User: How does a binder grip a surface where exposed leucines lie among charged side chains, so that it must both cover hydrocarbon and accommodate charge? The target is a Planctomycetota protein containing a transcriptional coactivator p15 (PC4) C-terminal domain, and its partner is an 89-residue minibinder.

Target: MPRRKRMDSSENTQPEAEFRINGVKAVVWKNDTRNGHMFNTILVRVYKDTEDEWKETHSLGRDDLLAAGKVLDEAHSFILGEERKARSAE

Starting binder: MSEEELALVDEFIAAHSALKANPNDKELLTKAAETALKVYDATGDENVLQSFLVTLVIVLKSGDPELEEKMLKQNREVIKKVEARRAAS

The two are predicted to dock like this:
């Protein structure tokens, strides 16, 4: 059975980090570039739909706003820590 | 709503319309974030903070360390303001 391999062996197949408060999460991905690597953070809210399936949305309600701000701050602190570790290895 | 508050809302609408036309322009991102925060400061309307968070996500992808640090500092400040207002109500 032919299987679609993960696209591009240099791409990540799982996130570097994930920070979640309730249904709101910030997911950090690392992508390799010509000049090293770049971190990307995405912000989503997870919920169950009417058929009990987990879904993601970029739409946030009033009660999600503090969680969103906090998980984004945590994601950035993680990235700075990763960049500091890379510099200290020299 | 006061005339001052209506003017801030008009500035916010204009800034986000401009940003929609040029979504990755750093000056427009900064302006859009600032106008959203001004409306929040004046009115307590948390709906504008969704727009601030959208601009923050875009800024965090930009790779511009000064802009990222500035926006995250604003994010920490707005979190404190929201917590304080919710606690007072």
């Amino acid at each position: 059975m032919p299987r679609r391999k993960r696209m591009d062996s240099s791409e990540n197949t799982q996130p570097e980090a994930e920070f979640r408060i309730n249904g709101v999460k910030a997911v950090v991905w690392k992508n390799d570039t010509r000049n090293g690597h770049m971190f990307n953070t995405i912000l989503v809210r997870v919920y169950k739909d009417t058929e009990d399936e987990w879904k993601e949305t970029h739409s946030l309600g009033r009660d999600d706003l503090l969680a969103a701000g906090k998980v984004l701050d945590e994601a950035h602190s993680f990235i700075l820590g990763e960049e500091r570790k890379a510099r200290s290895a020299e | 709503m006061s005339e001052e508050e209506l003017a801030l809302v008009d500035e916010f609408i204009a800034a986000h319309s401009a940003l929609k036309a040029n979504p990755n322009d750093k000056e427009l991102l900064t302006k859009a974030a600032e106008t959203a925060l001004k409306v929040y400061d004046a009115t307590g309307d948390e709906n504008v903070l969704q727009s601030f968070l959208v601009t923050l996500v875009i800024v965090l992808k930009s790779g511009d360390p000064e802009l990222e640090e500035k926006m995250l500092k604003q994010n920490r400040e707005v979190i404190k303001k929201v917590e304080a207002r919710r606690a007072a109500s």

Expert: The starting design uses its third and fourth helices. Their nonpolar side chains cover the target's Leu65, Leu66, Ala68, Gly69 and Leu72, while salt bridges reach its Arg62, Lys70 and Asp73. All structures and binding outcomes here are computed predictions, not measurements.

User: What does Gln50→Ser do in the binder's third helix?

Expert: It is predicted to weaken binding. Gln50 hydrogen-bonds to the backbone of target Leu60, which serine may be too short to reach. The mutant has no reliable pose, however, so the cause is uncertain.

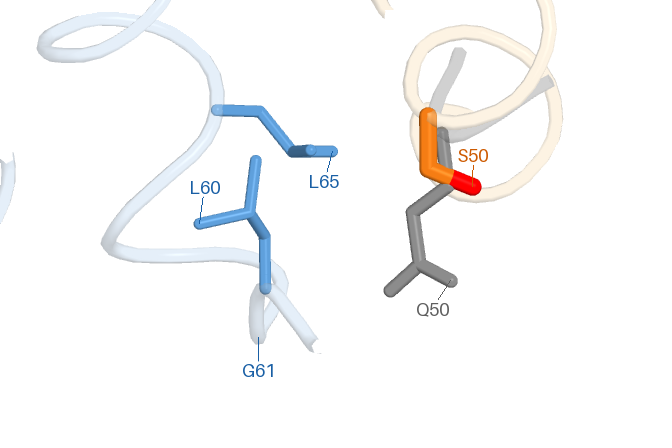
Gln50→Ser beside target Leu60, Gly61 and Leu65, with the old side chain gray, the new one orange and target residues blue. The close-ups each come from a single predicted structure, whose polar contacts are dashed; only those that persist from model to model count as bonds in the text.

User: And Gln50→Ser together with Leu72→Arg, in the fourth helix?

Expert: This design is also predicted to bind more weakly than the start, still the running best. Binder Leu72 rests against target His76, so the pair changes a nonpolar contact as well as the hydrogen-bonding glutamine. Where the arginine settles is unclear.

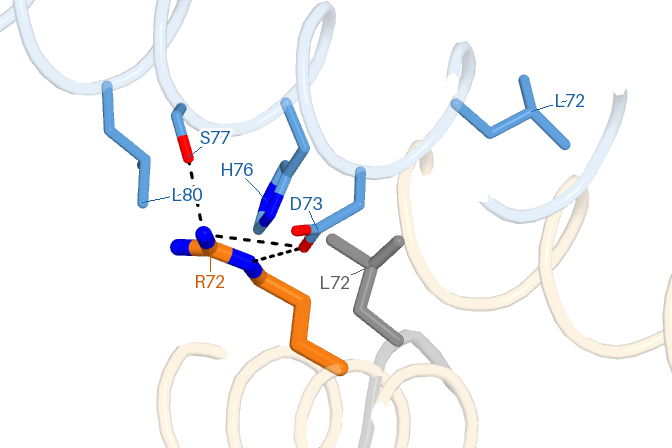
Leu72→Arg near target Leu72, Asp73 and His76.

User: What about Leu56→Trp, Leu60→Phe and Asn75→Lys?

Expert: Together they are predicted to destabilize the complex severely. Both binder leucines touch target Leu72, and Asn75 hydrogen-bonds to the backbone of target Gly69. Glycine allows a close approach, which a long lysine might obstruct, but with no trustworthy pose the aromatic rings could equally be responsible.

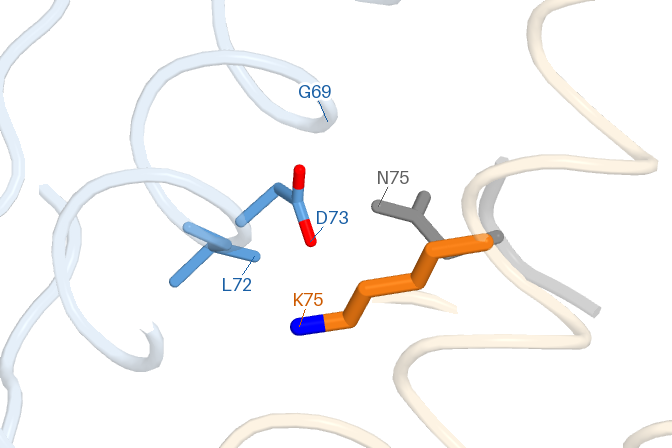
Asn75→Lys overlaid on the running best's pose, near target Gly69, Leu72 and Asp73.

User: How does a design with Leu53→Lys, Val57→Thr and Glu68→Gln fare?

Expert: It is expected to reduce affinity sharply. Leu53 covers target Leu65 and Ala68, Val57 meets target Leu43 and Leu72, and Glu68 only grazes target His76. Burying lysine's charge in a nonpolar patch is a plausible cost, although the mutations are not separated and the docking is uncertain.

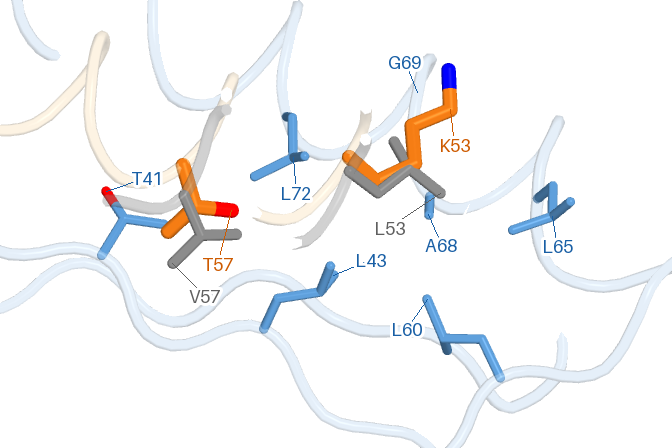
Leu53→Lys and Val57→Thr among target Leu43, Leu65, Ala68 and Leu72.

User: What does the binder's Leu72→Arg do alone?

Expert: It is predicted to weaken binding even with Gln50 intact. No dependable arrangement emerges, but leucine's compact hydrocarbon probably suits the ring of target His76 better than a long, charged side chain does.

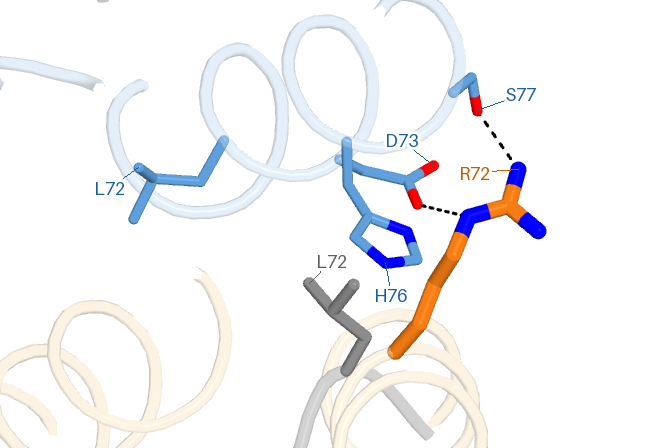
Leu72→Arg with target Leu72, Asp73, His76 and Ser77.

User: And Leu56→Phe alone?

Expert: The mutant is predicted to bind more weakly. Leu56 lies against target Leu72. Phenylalanine keeps the nonpolar character but is larger and flatter, and may fit poorly among these particular neighbours. Its placement is too doubtful to confirm that.

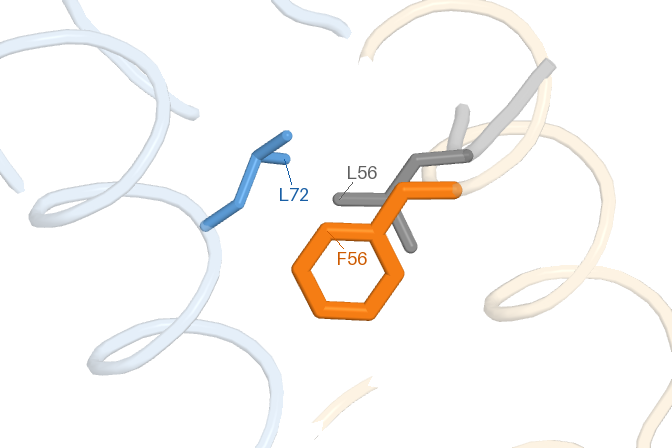
Leu56→Phe next to target Leu72.

User: What happens with Leu60→Ala and Arg76→Ser in the binder?

Expert: The pair is predicted to destabilize the complex. Leu60 spans target Leu72 and His76, while Arg76 forms a salt bridge with target Asp73. Alanine offers less surface and serine has no charge, so either could explain the loss. The binding mode is unresolved.

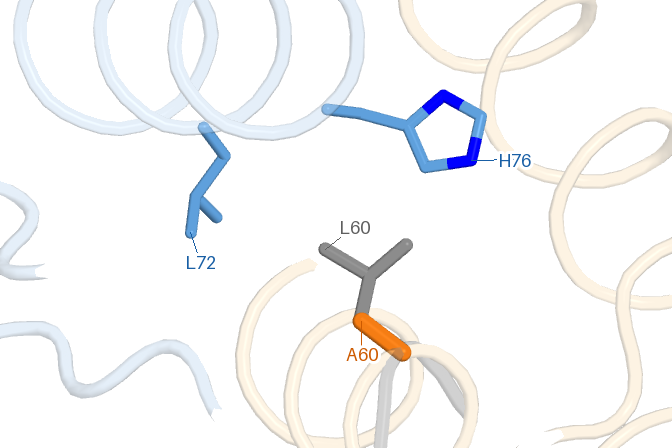
Leu60→Ala overlaid on the running best's pose, beside target Leu72 and His76.

User: How about Glu83→Tyr and Arg86→Tyr, near the binder's C-terminus?

Expert: These are expected to reduce affinity greatly. Both original residues lean on target Leu66. Glu83 also pairs with target Lys70, and Arg86 hydrogen-bonds to the backbone of target Arg62 despite their like charges. Tyrosines remove that repulsion but also the salt bridge, and their rings may be awkward here. No convincing pose results.

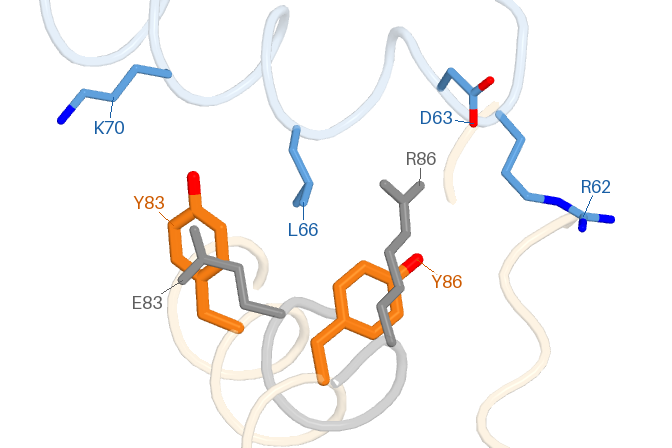
Glu83→Tyr and Arg86→Tyr near target Arg62, Asp63, Leu66 and Lys70.

User: What is the effect of Glu46→Asp, early in the third helix?

Expert: It is predicted to weaken binding. Glu46 lies along target Arg62 and forms a salt bridge with it. Aspartate keeps the charge but has less reach and is less favorable within a helix. Either might matter, since its position is not reliably modelled.

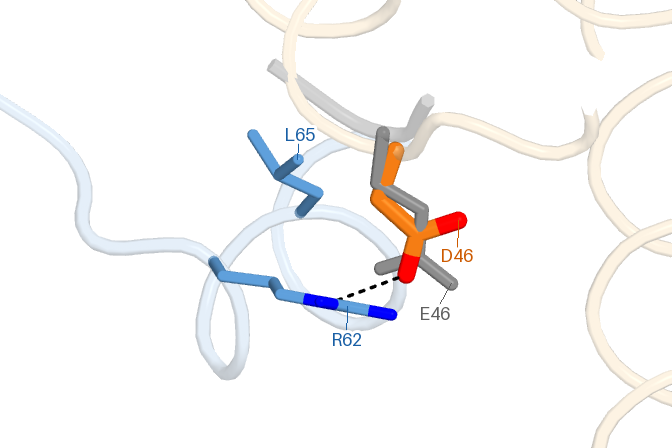
Glu46→Asp beside target Arg62 and Leu65.

User: And Glu46→Asp with the binder's Leu60→Ile?

Expert: This design too is predicted to bind more weakly than the running best, with an uncertain pose. Isoleucine branches nearer the backbone, which could alter the fit against target Leu72 and His76, but the aspartate is already unfavorable by itself.

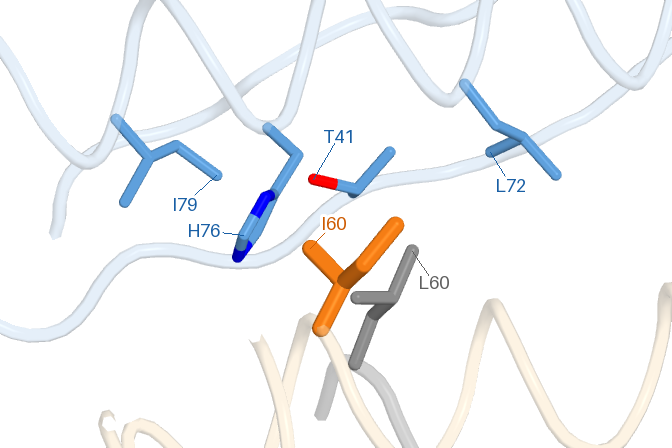
Leu60→Ile among target Thr41, Leu72, His76 and Ile79.

User: What do Glu68→Lys, Asn75→Gln and Glu83→Leu do?

Expert: They are predicted to destabilize the complex markedly. Glu68 has little contact to lose, but glutamine lengthens the side chain that bonds to target Gly69, and leucine cannot pair with target Lys70. Those are suspects only, as the binder finds no clear placement.

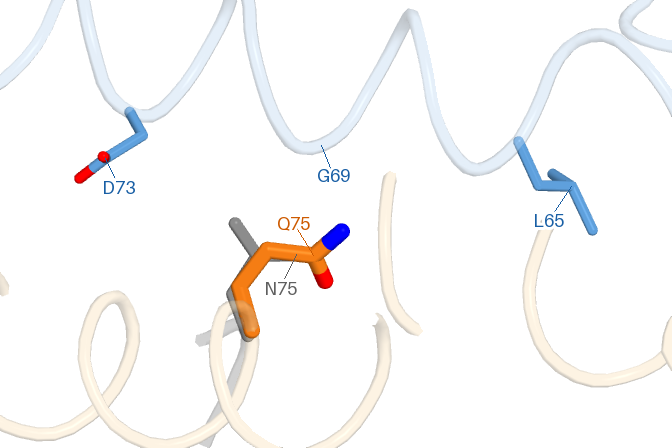
Asn75→Gln near target Leu65, Gly69 and Asp73.

User: What about Glu46→Gln, Leu56→Ile and Leu72→Gln?

Expert: The combination is expected to reduce affinity. It neutralizes the partner of target Arg62, reshapes a contact with target Leu72, and makes the neighbour of target His76 polar. Without a credible pose, their contributions cannot be told apart.

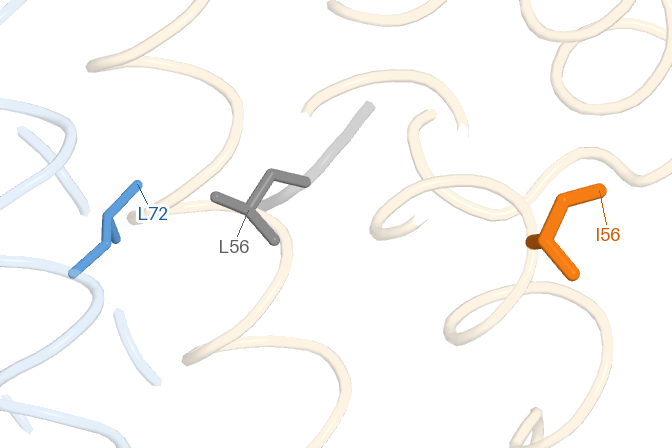
Leu56→Ile overlaid on the running best's pose, next to target Leu72.

User: And Glu46→Asn with Leu56→Phe?

Expert: This pair is predicted to weaken binding substantially. Phe56, replacing the leucine against target Leu72, costs less on its own, so asparagine seems to add to the damage. It is both shorter than glutamate and uncharged, a poor match for target Arg62, though the geometry remains in doubt.

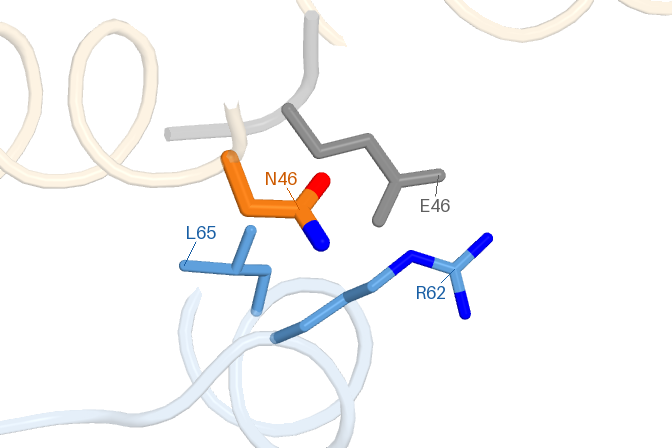
Glu46→Asn overlaid on the running best's pose, near target Arg62 and Leu65.

User: How do Val57→Glu and Ile79→Ser fare in the binder?

Expert: The design is predicted to bind far more weakly, and it has no dependable pose. Val57 faces target Leu43 and Leu72, an unwelcoming setting for a carboxylate. Ile79 covers target Leu66, Gly69 and Lys70, a stretch that serine is probably too small to fill.

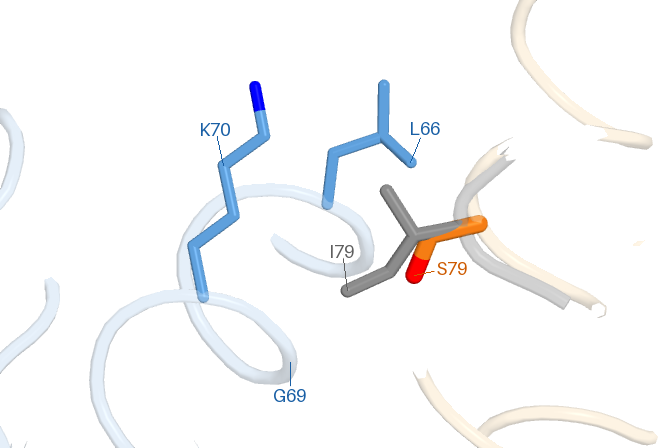
Ile79→Ser overlaid on the running best's pose, with target Leu66, Gly69 and Lys70.

User: What does Lys61→Glu do, at the end of the third helix?

Expert: It is predicted to leave binding essentially unchanged. Lysine only brushes Asn40 and Thr41 on a target strand, and glutamate just brushes Thr41. Neither engages firmly, which may be why reversing the charge matters so little. The start remains the running best.

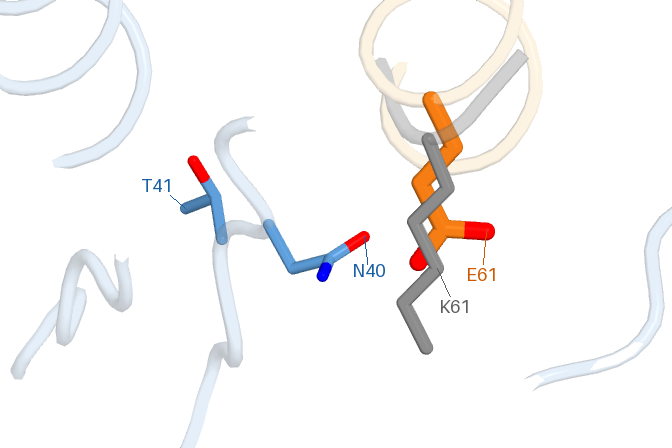
Lys61→Glu beside target Asn40 and Thr41.

User: And Leu53→Pro, within that same helix?

Expert: It is predicted to strengthen binding greatly, and this design becomes the running best. Proline retains the contacts with target Leu65 and Ala68 and adds target Leu60, while Gln50 and Arg86 lose their hydrogen bonds to the target backbone. Proline usually strains a helix, so it may be changing how this one sits. The contacts alone do not explain so large a gain.

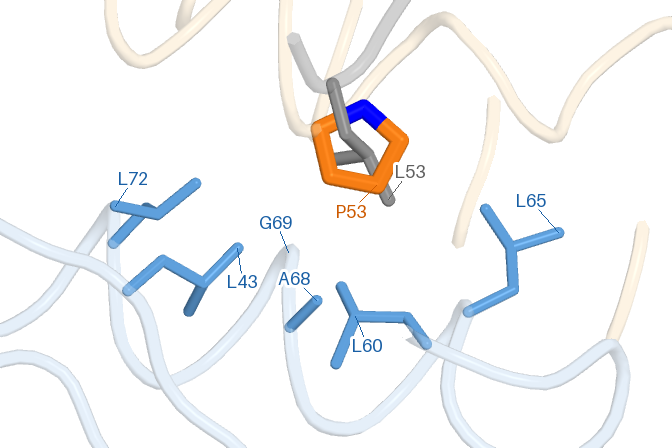
Leu53→Pro among target Leu60, Leu65, Ala68 and Leu72.

User: On that background, what do Glu46→Leu, Glu68→Asp and Ile79→Leu do?

Expert: They are predicted to destabilize the complex strongly. Leu46 cannot form the salt bridge to target Arg62. Asp68 shortens a side chain that now rests on target His76, and Leu79 changes the shape presented to target Leu66, Gly69 and Lys70. The pose becomes unreliable, and no single cause stands out.

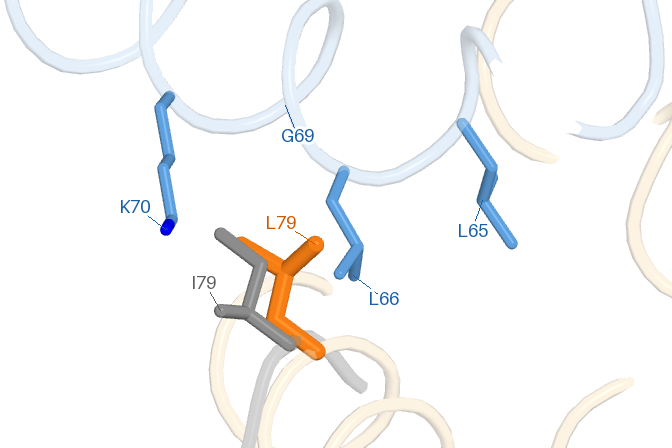
Ile79→Leu overlaid on the running best's pose, near target Leu66, Gly69 and Lys70.

User: What about Lys61→Ser and Glu68→Ala?

Expert: These are expected to enhance affinity, and both join Pro53 in the running best. Where lysine hardly touched the strand, Ser61 hydrogen-bonds to target Asn40 and the backbone of Thr41. Binder Leu60 now reaches Thr41 too, while Ala68 largely withdraws from target His76. A short hydroxyl side chain plausibly lets the helix end sit closer, but the alanine may also contribute.

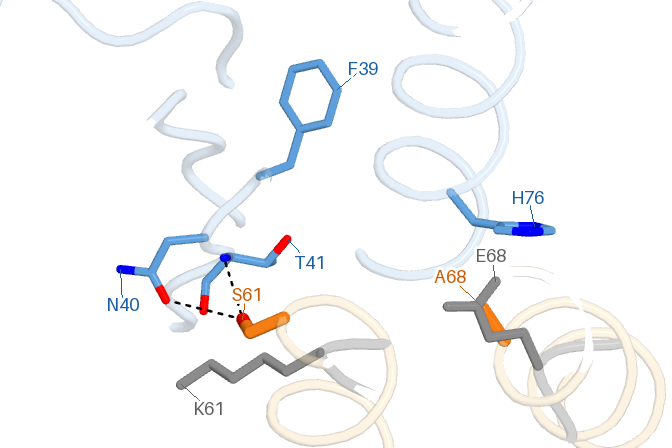
Lys61→Ser and Glu68→Ala with target Phe39, Asn40, Thr41 and His76.

User: And Pro53→Leu with Leu56→Phe and Val57→Ser?

Expert: This design is predicted to bind more tightly, making it the running best. The restored Leu53 covers target Leu65 and Ala68 and extends to target Leu72, which Phe56 also contacts. Ser57 only skims target Thr41, Leu43 and Leu72, where valine pressed on the two leucines.

Elsewhere, Glu46 regains a salt bridge to target Arg62 that had lapsed, Arg86 recovers its bond to that residue's backbone, and Leu49 leaves target Leu65. Phe56 is unfavorable alone in the starting design, so the smaller Ser57 may make room for it, although these mutations are not separated.

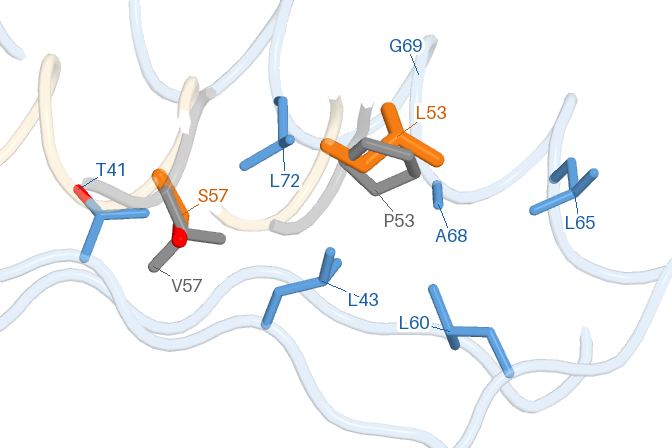
Pro53→Leu and Val57→Ser among target Thr41, Leu43, Leu65, Ala68 and Leu72.

User: Which design is best overall?

Expert: That last one, which is predicted to bind far more tightly than the start and has a confidently modelled interface. It carries Leu56→Phe, Val57→Ser, Lys61→Ser and Glu68→Ala, with position 53 back to leucine.

Final binder: MSEEELALVDEFIAAHSALKANPNDKELLTKAAETALKVYDATGDENVLQSFLVTFSIVLSSGDPELAEKMLKQNREVIKKVEARRAAS

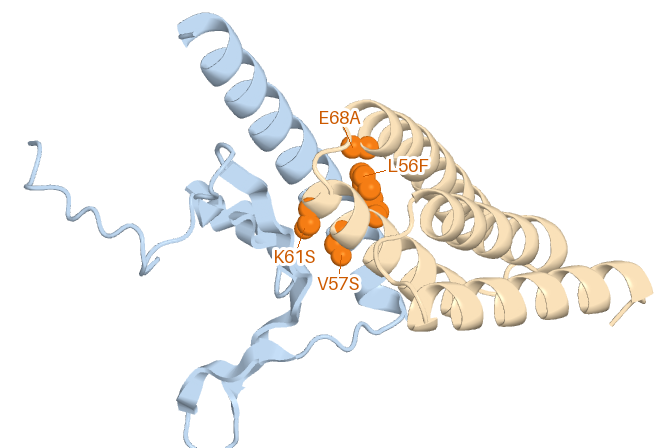
The whole final complex, with the target pale blue, the binder pale orange and side chains that differ from the start as orange spheres.

User: So what does this target want from a binder?

Expert: The predictions favor a nonpolar centre. Binder Leu53, Phe56 and Leu60 gather around target Leu72, with Leu53 also covering Leu65 and Ala68. On the binder's fourth helix, Leu72 meets target His76, Ile79 lies over Gly69 and Lys70, and Val82 covers Leu66.

Around that centre, they favor short hydrogen-bonding side chains where the chains come close: Ser61 at target Asn40 and Thr41, and Asn75 at Gly69. The best design also keeps Glu46, Arg76 and Glu83 opposite target Arg62, Asp73 and Lys70, and Arg86 at the backbone of Arg62. Small residues are accepted at binder positions 57 and 68.

The predictions disfavor shortening Glu46, replacing Gln50 with serine in the starting design, and putting arginine at binder position 72. On weaker evidence from combined mutations, they also disfavor charge at 53 or 57, longer side chains at 75, and loss of the outer salt bridges. Bulk at 56 appears to depend on its surroundings, so it is best considered together with its neighbours.